# Replacements in an antibody Fv against a glutaredoxin domain-containing protein

The target was a glutaredoxin domain-containing protein from Acidobacteriota: MTDGGVYEVALVIYTKPGCPYCQQARDYYNSKGISFIDRDAQTSKEFRAEMFKYSDGDPTVPCIVQNGKFVQSGWGDPLRG

The starting Fv, numbered sequentially along each chain, was: VH: QVQLQESGPGLVKPSETLSLTCTVSGFSDETSLLHWVRQAPGKGLEWLGVIRSSGRTRYNTPFTSRLTISVDTSKNQFSLKLSSVTAADTAVYYCARHENPVILHWGQGTLVTVSS VL: EIVLTQSPDFQSVTPKEKVTITCRASQSLDGLLHWYQQKPDQSPKLLIKHDDELASGIPSRFSGSGSGTDFTLTINSLEAEDAATYYCQQSDSHPFTFGQGTKLEIK

Predicted starting complex, target first:
Amino acid sequence: MTDGGVYEVALVIYTKPGCPYCQQARDYYNSKGISFIDRDAQTSKEFRAEMFKYSDGDPTVPCIVQNGKFVQSGWGDPLRG
Amino acid sequence: QVQLQESGPGLVKPSETLSLTCTVSGFSDETSLLHWVRQAPGKGLEWLGVIRSSGRTRYNTPFTSRLTISVDTSKNQFSLKLSSVTAADTAVYYCARHENPVILHWGQGTLVTVSS
Amino acid sequence: EIVLTQSPDFQSVTPKEKVTITCRASQSLDGLLHWYQQKPDQSPKLLIKHDDELASGIPSRFSGSGSGTDFTLTINSLEAEDAATYYCQQSDSHPFTFGQGTKLEIK
């Protein structure tokens, strides 16, 4: 099992400082009681490389990954970041 | 090996819609991005936008009202439509495949002239 | 939007000489500045990725350097076939942007 057990936080949000769409994503998940990991992809080269691996180089934040799978780059309808 | 080929009319009248197709071999990954880039004669490269195989797009800001990029994954075909063209839209148009973090595989380009 | 400014716009050079082209970014880039060569009537061709990594099949006379906002493409011992226009490009943020280009001609 590459992702570990079902009890790990499975939701990762890659973000940049001052990103309003990132904050909207956080607010949504917080309002639903859903745990997530927030990773700053602007200041951390490691987290940016992780984000780009999932997004295939799409720099748009928030970049949402669930259970090790890319979900989306951006937030809202249409997706913005 | 990835190969890309642009096709479409070389001459488009002002106010009409420019329509191009890019055929891609070896490209069907749901996470892959395809870019459209243009180059006016004697000028530099201008990024127009990008599409994923899922159909999701991002356009460069000046083009958001006139540009539509789409995909038919069953045919590995991508399309570009640019409405209400003027002489300023005369350019060589390229489709190009993303290979993180670069735009690596470029088509040969097709010249589109906007003229009466 | 990240603006990339190249220098010079144009340079006429003698074969075998060393050529240096610069690219200045309006924001700091971290390994996301790339260089392309475009010969007349051809599509762009990747030369350097990640600031300084030589692309597959590119001769070792080409090299990239720099970090932050200041980047350099170097051609050691210029060959006649290197007459082309050179562009820097950033993939840090959408929209992706290119420098305005540097045209090299052979004397």
């Amino acid at each position: 099992m590459t992702d570990g057990g079902v009890y790990e936080v499975a939701l990762v949000i890659y973000t940049k400082p001052g990103c309003p769409y990132c904050q909207q994503a956080r607010d949504y998940y917080n309002s639903k009681g859903i745990s997530f990991i927030d990773r700053d992809a602007q200041t951390s080269k490691e987290f940016r490389a992780e984000m780009f691996k999932y997004s295939d180089g799409d720099p748009t934040v928030p970049c949402i990954v669930q259970n090790g799978k890319f979900v989306q780059s951006g937030w809202g309808d249409p997706l913005r970041g | 090996q990835v190969q890309l080929q642009e096709s479409g009319p070389g001459l488009v009248k002002p106010s009409e819609t420019l329509s191009l197709t890019c055929t891609v071999s070896g490209f069907s990954d749901e996470t892959s991005l395809l870019h459209w880039v243009r180059q006016a004669p004697g000028k530099g490269l201008e990024w127009l936008g990008v599409i994923r195989s899922s159909g999701r797009t991002r356009y460069n800001t000046p083009f958001t009202s006139r540009l539509t990029i789409s995909v038919d994954t069953s045919k590995n075909q991508f399309s570009l439509k640019l409405s209400s063209v003027t002489a300023a839209d005369t350019a060589v148009y390229y489709c190009a495949r993303h290979e993180n973090p670069v735009i690596l595989h470029w088509g040969q380009g097709t010249l589109v002239t906007v003229s009466s | 939007e990240i603006v990339l400014t190249q220098s010079p716009d144009f340079q006429s050079v003698t074969p075998k000489e060393k050529v240096t082209i610069t690219c200045r970014a309006s924001q700091s880039l971290d390994g996301l500045l790339h260089w392309y060569q475009q010969k007349p009537d051809q599509s762009p061709k990747l030369l350097i990725k990640h600031d300084d990594e030589l692309a597959s099949g590119i001769p070792s006379r080409f090299s990239g350097s720099g970090s932050g906002t200041d980047f350099t493409l170097t051609i050691n011992s210029l060959e006649a076939e290197d007459a082309a226009t050179y562009y820097c490009q950033q993939s840090d943020s959408h929209p992706f942007t290119f420098g305005q280009g540097t045209k090299l001609e052979i004397k």

All the structures and binding effects described here were predicted by computer, and none was measured.

## Light-chain H to Y at position 94

Replacing light-chain H94 with Y, in CDR-L3, gave a predicted gain over the start. The histidine had rested against target P59. The tyrosine kept that contact and also reached target D58, packing against it and forming a hydrogen bond. Its ring and hydroxyl probably suited a proline and a carboxylate lying side by side. This variant became the reference, the design on which further replacements were made and judged.

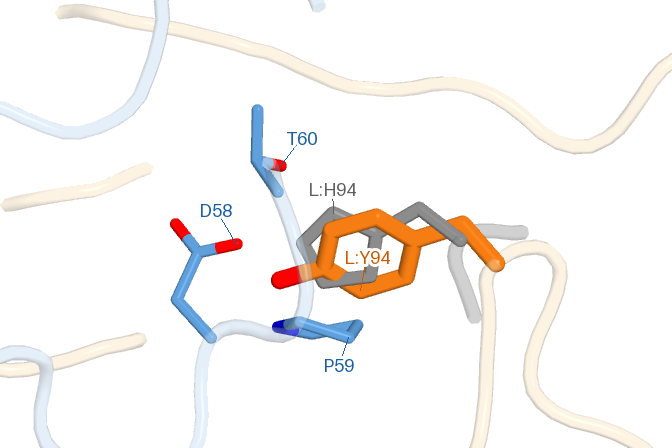
Light-chain H to Y at position 94, with the old side chain in gray, the new one in orange and target D58, P59 and T60 in blue. Here and below, any dashes link polar atoms that lie close in one sampled model; a bond that most other predictions lack is treated as absent in the text.

## Heavy-chain R to G at position 52

In CDR-H2, R to G at position 52 was predicted to be neutral. The arginine had formed a salt bridge with target D58, hydrogen-bonded to the backbone of target S55 and leaned on target F70. Glycine made no lasting contact, and the contacts did not explain why giving up so much cost so little. The reference kept its arginine.

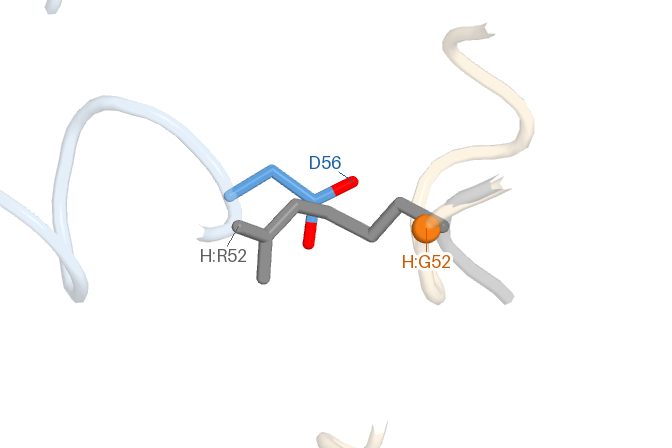
Heavy-chain R to G at position 52 near target D56, with the old binder laid onto the new pose.

## Heavy-chain R to I at position 56

Further along that loop, R to I at position 56 left predicted binding about the same. In the reference, the arginine lay against target L79 and hydrogen-bonded to the backbones of target S73 and L79. Isoleucine kept only the packing, which suggested that those hydrogen bonds added little. The replacement was not carried forward.

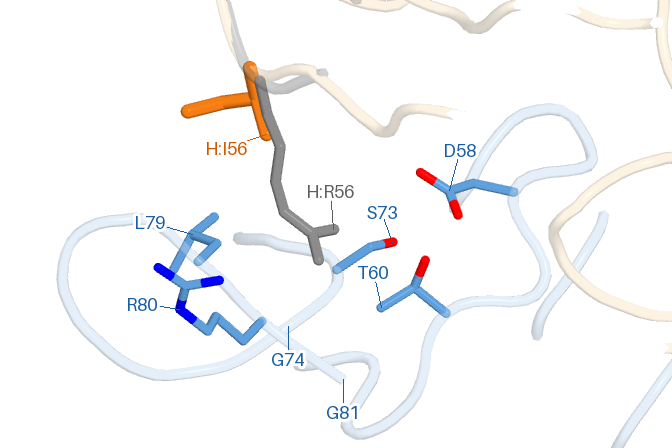
Heavy-chain R to I at position 56, among target residues including S73 and L79.

## Light-chain D to W at position 30

The variant with D to W at position 30, in CDR-L1, was a poorer predicted binder and was set aside. The aspartate had sat against target K45 and paired with its positive charge. The tryptophan variant could not be placed reliably on the target, so its contacts were unknown. Either the lost charge or the added bulk could have been responsible.

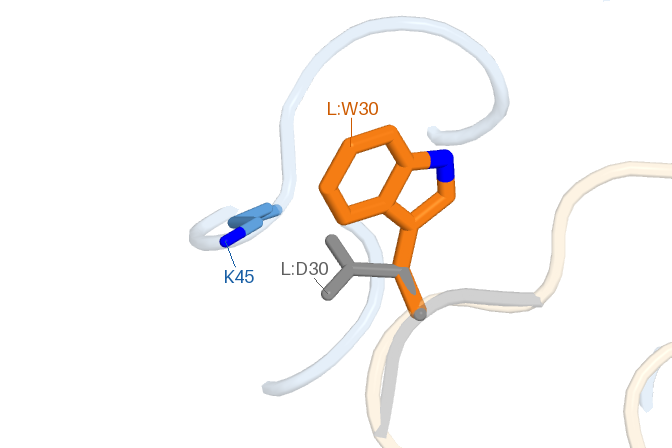
Light-chain D to W at position 30 beside target K45, with the variant laid onto the reference pose.

## Heavy-chain R to K at position 56

R to K at heavy-chain position 56 brought neither a predicted gain nor a loss, and the reference stood. Like isoleucine, lysine stayed against target L79 without the arginine's hydrogen bonds to the backbone. A charged and an uncharged replacement had now fared alike, so a stretch of hydrocarbon beside that leucine seemed to be enough.

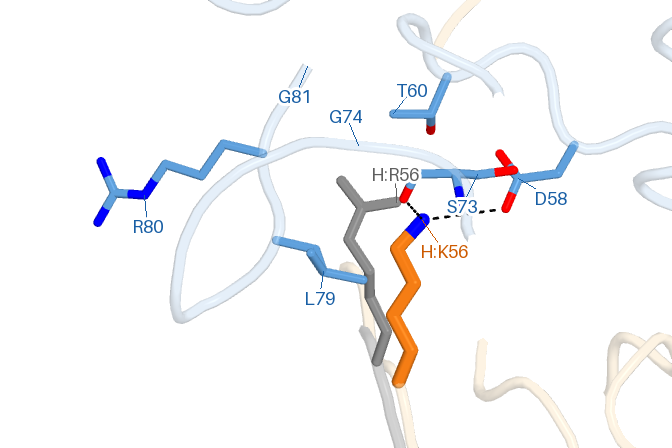
Heavy-chain R to K at position 56, with target S73, L79 and nearby residues.

## Light-chain D to A at position 92

In CDR-L3, D to A at position 92 was predicted to be neutral and was not kept. The aspartate had held target R48 through a salt bridge and a hydrogen bond from its own backbone, whereas alanine only grazed target P59. Elsewhere, heavy-chain N100 traded a hydrogen bond with target D56 for one with the backbone of target F52. The charge pair appeared dispensable in this setting.

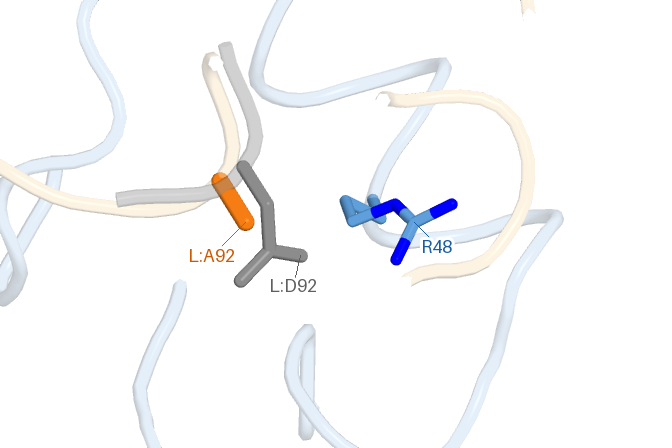
Light-chain D to A at position 92, shown with target R48.

## Light-chain D to N at position 92

D to N at the same position produced a comparable predicted binder, leaving the reference unchanged. Asparagine, similar in shape to aspartate but uncharged, gave up target R48. It hydrogen-bonded instead to target Q42 and, through its backbone, to target K16, while light-chain Y94 lost its hydrogen bond to target D58. These exchanges may have roughly cancelled.

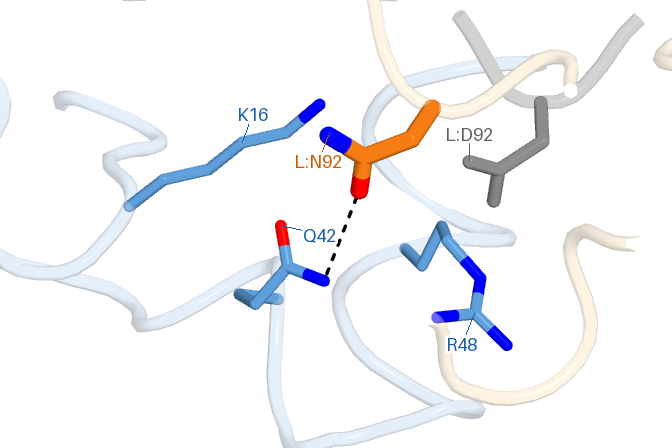
Light-chain D to N at position 92, shown with target K16, Q42 and R48.

## Heavy-chain R to L at position 52

R to L at heavy-chain position 52 was predicted to be deleterious and was dropped. Leucine could not reproduce the arginine's polar links to target S55 and D58, and no dependable model of the complex emerged. Yet glycine had lacked those links too, without penalty. The trouble may therefore have been a branched, nonpolar side chain next to polar target groups.

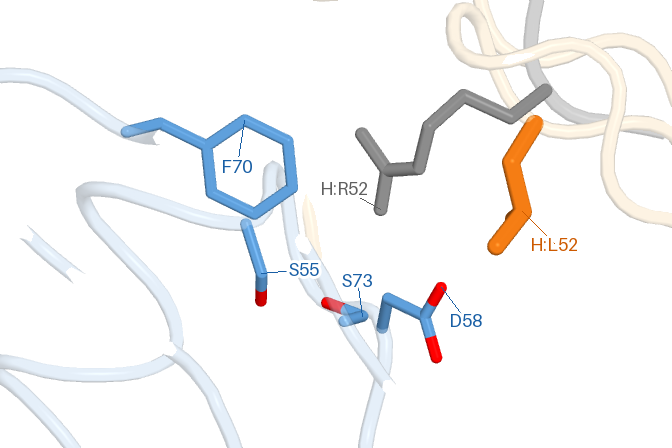
Heavy-chain R to L at position 52, laid onto the reference pose near target S55, D58, F70 and S73.

## Heavy-chain H to N at position 98

In CDR-H3, H to N at position 98 gave a large predicted gain. Both residues hydrogen-bonded to the backbone of target D56, but only histidine also pressed against that residue. With asparagine in place, heavy-chain L33 gained packing and a backbone hydrogen bond with target D56, and heavy-chain N100 bonded to the backbone of target F52. The smaller amide plausibly let the neighboring residues settle closer to the target. This variant became the reference.

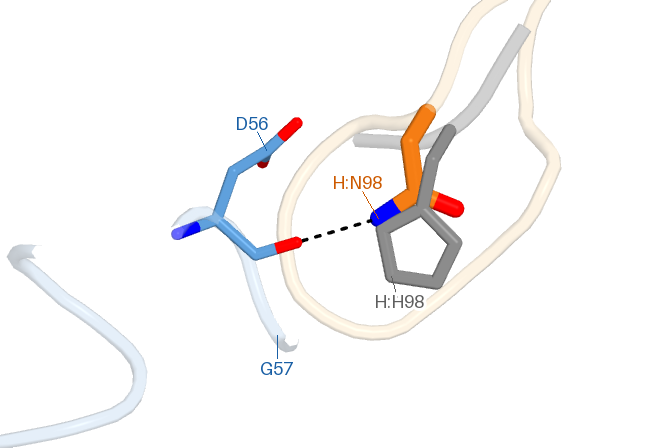
Heavy-chain H to N at position 98, beside target D56 and G57.

## Light-chain D to T at position 92

D to T at light-chain position 92 caused a large predicted loss and was discarded. In this reference the aspartate merely brushed target P59, as did threonine. The differences lay across the interface, where heavy-chain N100 lost its hold on target F52 and D56, although heavy-chain P101 now met target F52. Since alanine and asparagine had been tolerated earlier, threonine's branching near the backbone was a possible cause, but the reference had also changed in between.

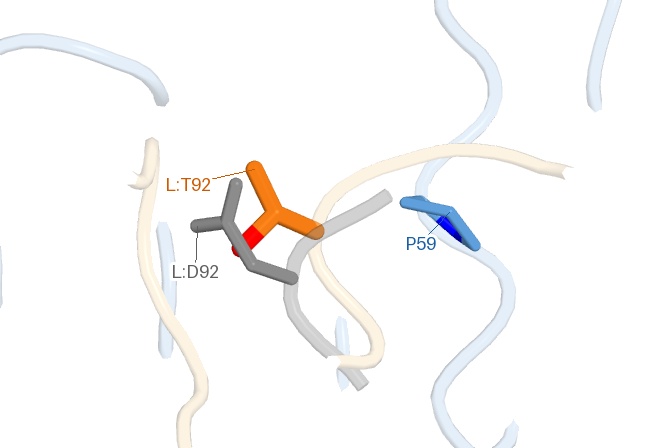
Light-chain D to T at position 92, shown with target P59.

## Light-chain Y to S at position 94

With Y to S at light-chain position 94, the Fv was a much poorer predicted binder, so tyrosine stayed. The tyrosine had covered target D58 and P59 and hydrogen-bonded to the former. How the serine variant sat on the target was uncertain. Serine retained a hydroxyl, but presumably lacked the reach and surface of the ring.

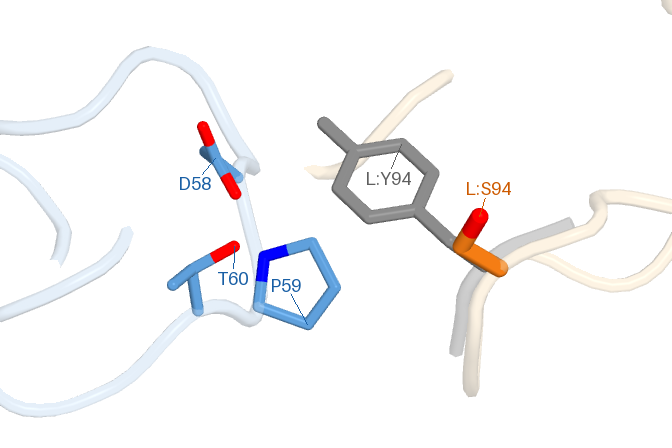
Light-chain Y to S at position 94, laid onto the reference pose near target D58, P59 and T60.

## Heavy-chain L to F at position 33

In CDR-H1, L to F at position 33 was predicted to be strongly deleterious. The leucine had nestled against target D56 and D58, with its backbone hydrogen-bonded to the first. The variant yielded no trustworthy binding arrangement. A rigid aromatic ring may have been too large for this spot, and the reference retained leucine.

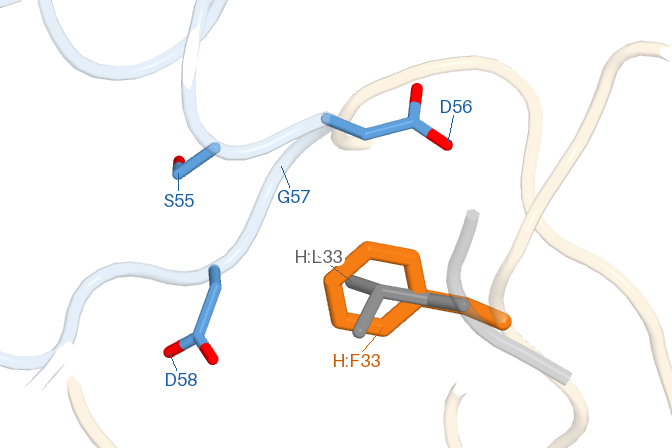
Heavy-chain L to F at position 33, with target S55, D56, G57 and D58.

## Light-chain Y to R at position 94

Y to R at light-chain position 94 led to a large predicted loss and was not adopted. In principle, arginine could have paired with target D58, but the variant's placement was too uncertain to show any such contact. Alongside histidine and serine, this result pointed to a need for a ring against target P59, ideally one whose hydroxyl reached target D58.

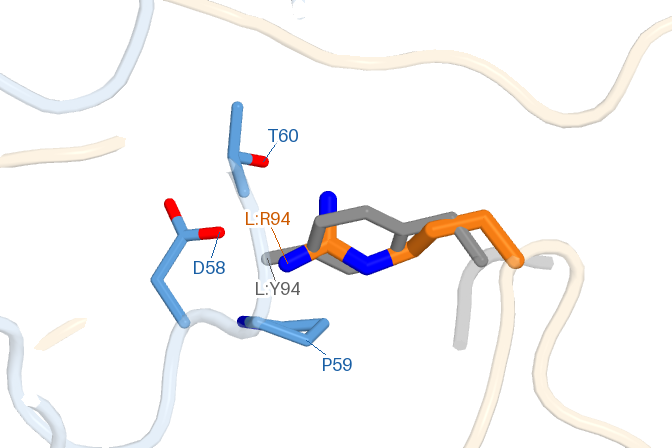
Light-chain Y to R at position 94, laid onto the reference pose beside target D58, P59 and T60.

## Heavy-chain E to A at position 99

E to A at position 99, in CDR-H3, made a poorer predicted binder, and glutamate was retained. Neither residue had more than a glancing contact with target D56. Next door, however, heavy-chain N100 lost its contacts with target F52 and D56, while heavy-chain P101 picked up target F52. The glutamate may have mattered indirectly, by supporting the shape of the loop.

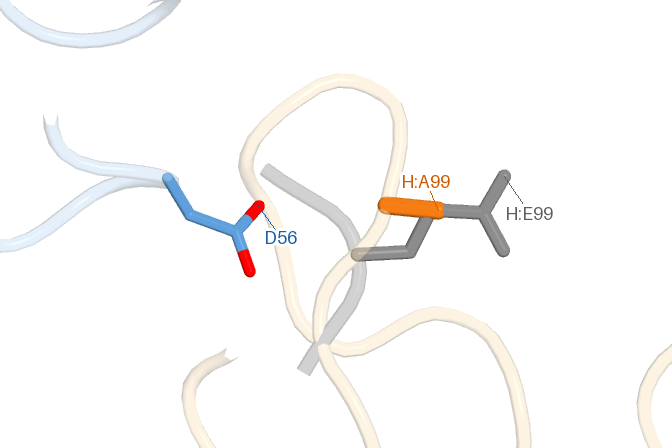
Heavy-chain E to A at position 99, shown with target D56.

## Light-chain S to Y at position 91

In CDR-L3, S to Y at position 91 was predicted to be beneficial. Serine had scarcely reached target G57 and P59, whereas tyrosine packed against target F52. Heavy-chain P101 also settled onto target F52 and D56, and heavy-chain L33 shifted from target D56 to G57, while heavy-chain T31 left target F70. Fuller burial of target F52 by the new ring and its neighbors probably outweighed the lost contacts. This variant became the reference.

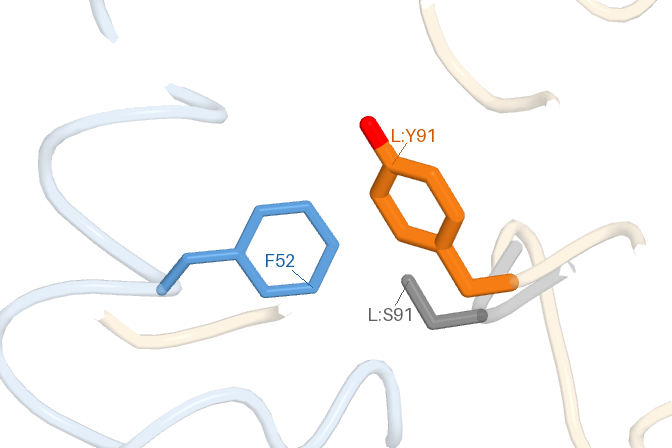
Light-chain S to Y at position 91, beside target F52.

## Light-chain Y to Q at position 91

Y to Q at the same position brought a large predicted loss, so the tyrosine remained. Glutamine only skimmed target F52, G57 and P59, and heavy-chain V102 also came away from target F52. Heavy-chain hydrogen bonds to target D56 and T60 reappeared but did not compensate. Like serine, this polar side chain seemed a poor substitute for an aromatic face.

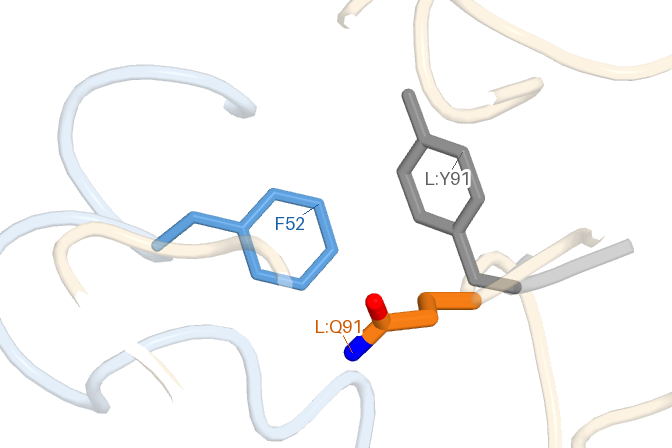
Light-chain Y to Q at position 91, beside target F52.

## Heavy-chain P to G at position 101

P to G at position 101, in CDR-H3, was predicted to be strongly deleterious and was rejected. Proline had lain against target F52 and D56, while glycine offered just a backbone hydrogen bond to the latter. Heavy-chain V102 again lost target F52, despite new hydrogen bonds elsewhere. Removing the proline ring likely cost both packing surface and loop stiffness.

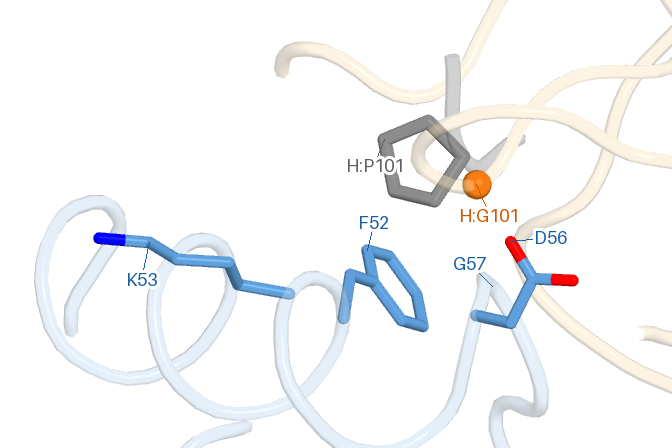
Heavy-chain P to G at position 101, with target F52, K53, D56 and G57.

## Heavy-chain R to H at position 52

R to H at heavy-chain position 52 gave a much poorer predicted binder, and the reference held. Where arginine had engaged target S55, D58 and F70, histidine made only faint contact with target D56. Heavy-chain R56 also slipped off target L79, and heavy-chain P101 off target D56. As with leucine, bulk without arginine's reach and charge may have been worse than no side chain, though glycine had been tried on an earlier reference.

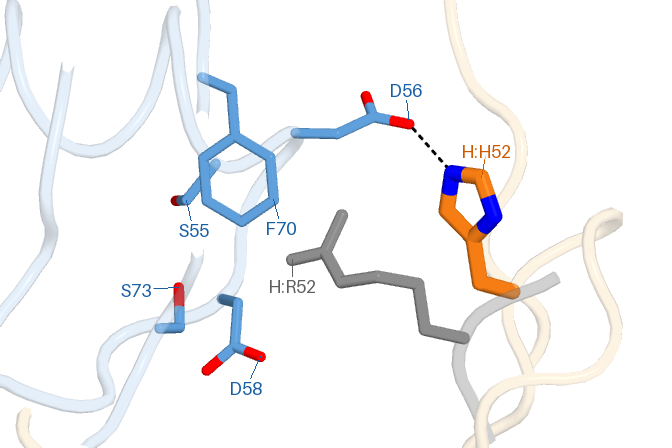
Heavy-chain R to H at position 52, with target S55, D56, D58, F70 and S73.

## The resulting design and what the target wanted

The best design carried light-chain H to Y at position 94, heavy-chain H to N at position 98 and light-chain S to Y at position 91. It was a far better predicted binder than the start, with moderate confidence in its modelled interface.

Its sequence was: VH: QVQLQESGPGLVKPSETLSLTCTVSGFSDETSLLHWVRQAPGKGLEWLGVIRSSGRTRYNTPFTSRLTISVDTSKNQFSLKLSSVTAADTAVYYCARNENPVILHWGQGTLVTVSS VL: EIVLTQSPDFQSVTPKEKVTITCRASQSLDGLLHWYQQKPDQSPKLLIKHDDELASGIPSRFSGSGSGTDFTLTINSLEAEDAATYYCQQYDSYPFTFGQGTKLEIK

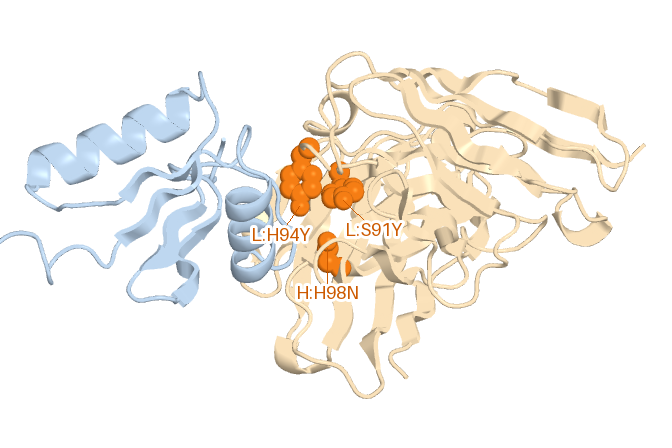
The whole final complex, with the target in pale blue, the binder in pale orange and the side chains that differ from the start as orange spheres.

The predictions favored a binder that enclosed target F52 and fitted closely along the target loop from D56 to P59. Around target F52, they favored an aromatic ring at light-chain 91 and proline at heavy-chain 101, joined in the model by light-chain L32 and heavy-chain V102. Along the loop, they favored tyrosine at light-chain 94, a small amide at heavy-chain 98 and leucine over phenylalanine at heavy-chain 33. Arginine at heavy-chain 52 paired with target D58, although glycine was tolerated. Heavy-chain 56 accepted each side chain tried against target L79.

The predictions disfavored leucine or histidine at heavy-chain 52, alanine at heavy-chain 99, tryptophan at light-chain 30 and threonine at the otherwise tolerant light-chain 92. They also strongly disfavored trading the rings at light-chain 91, light-chain 94 or heavy-chain 101 for small or flexible residues, even ones that offered a hydrogen bond or a complementary charge.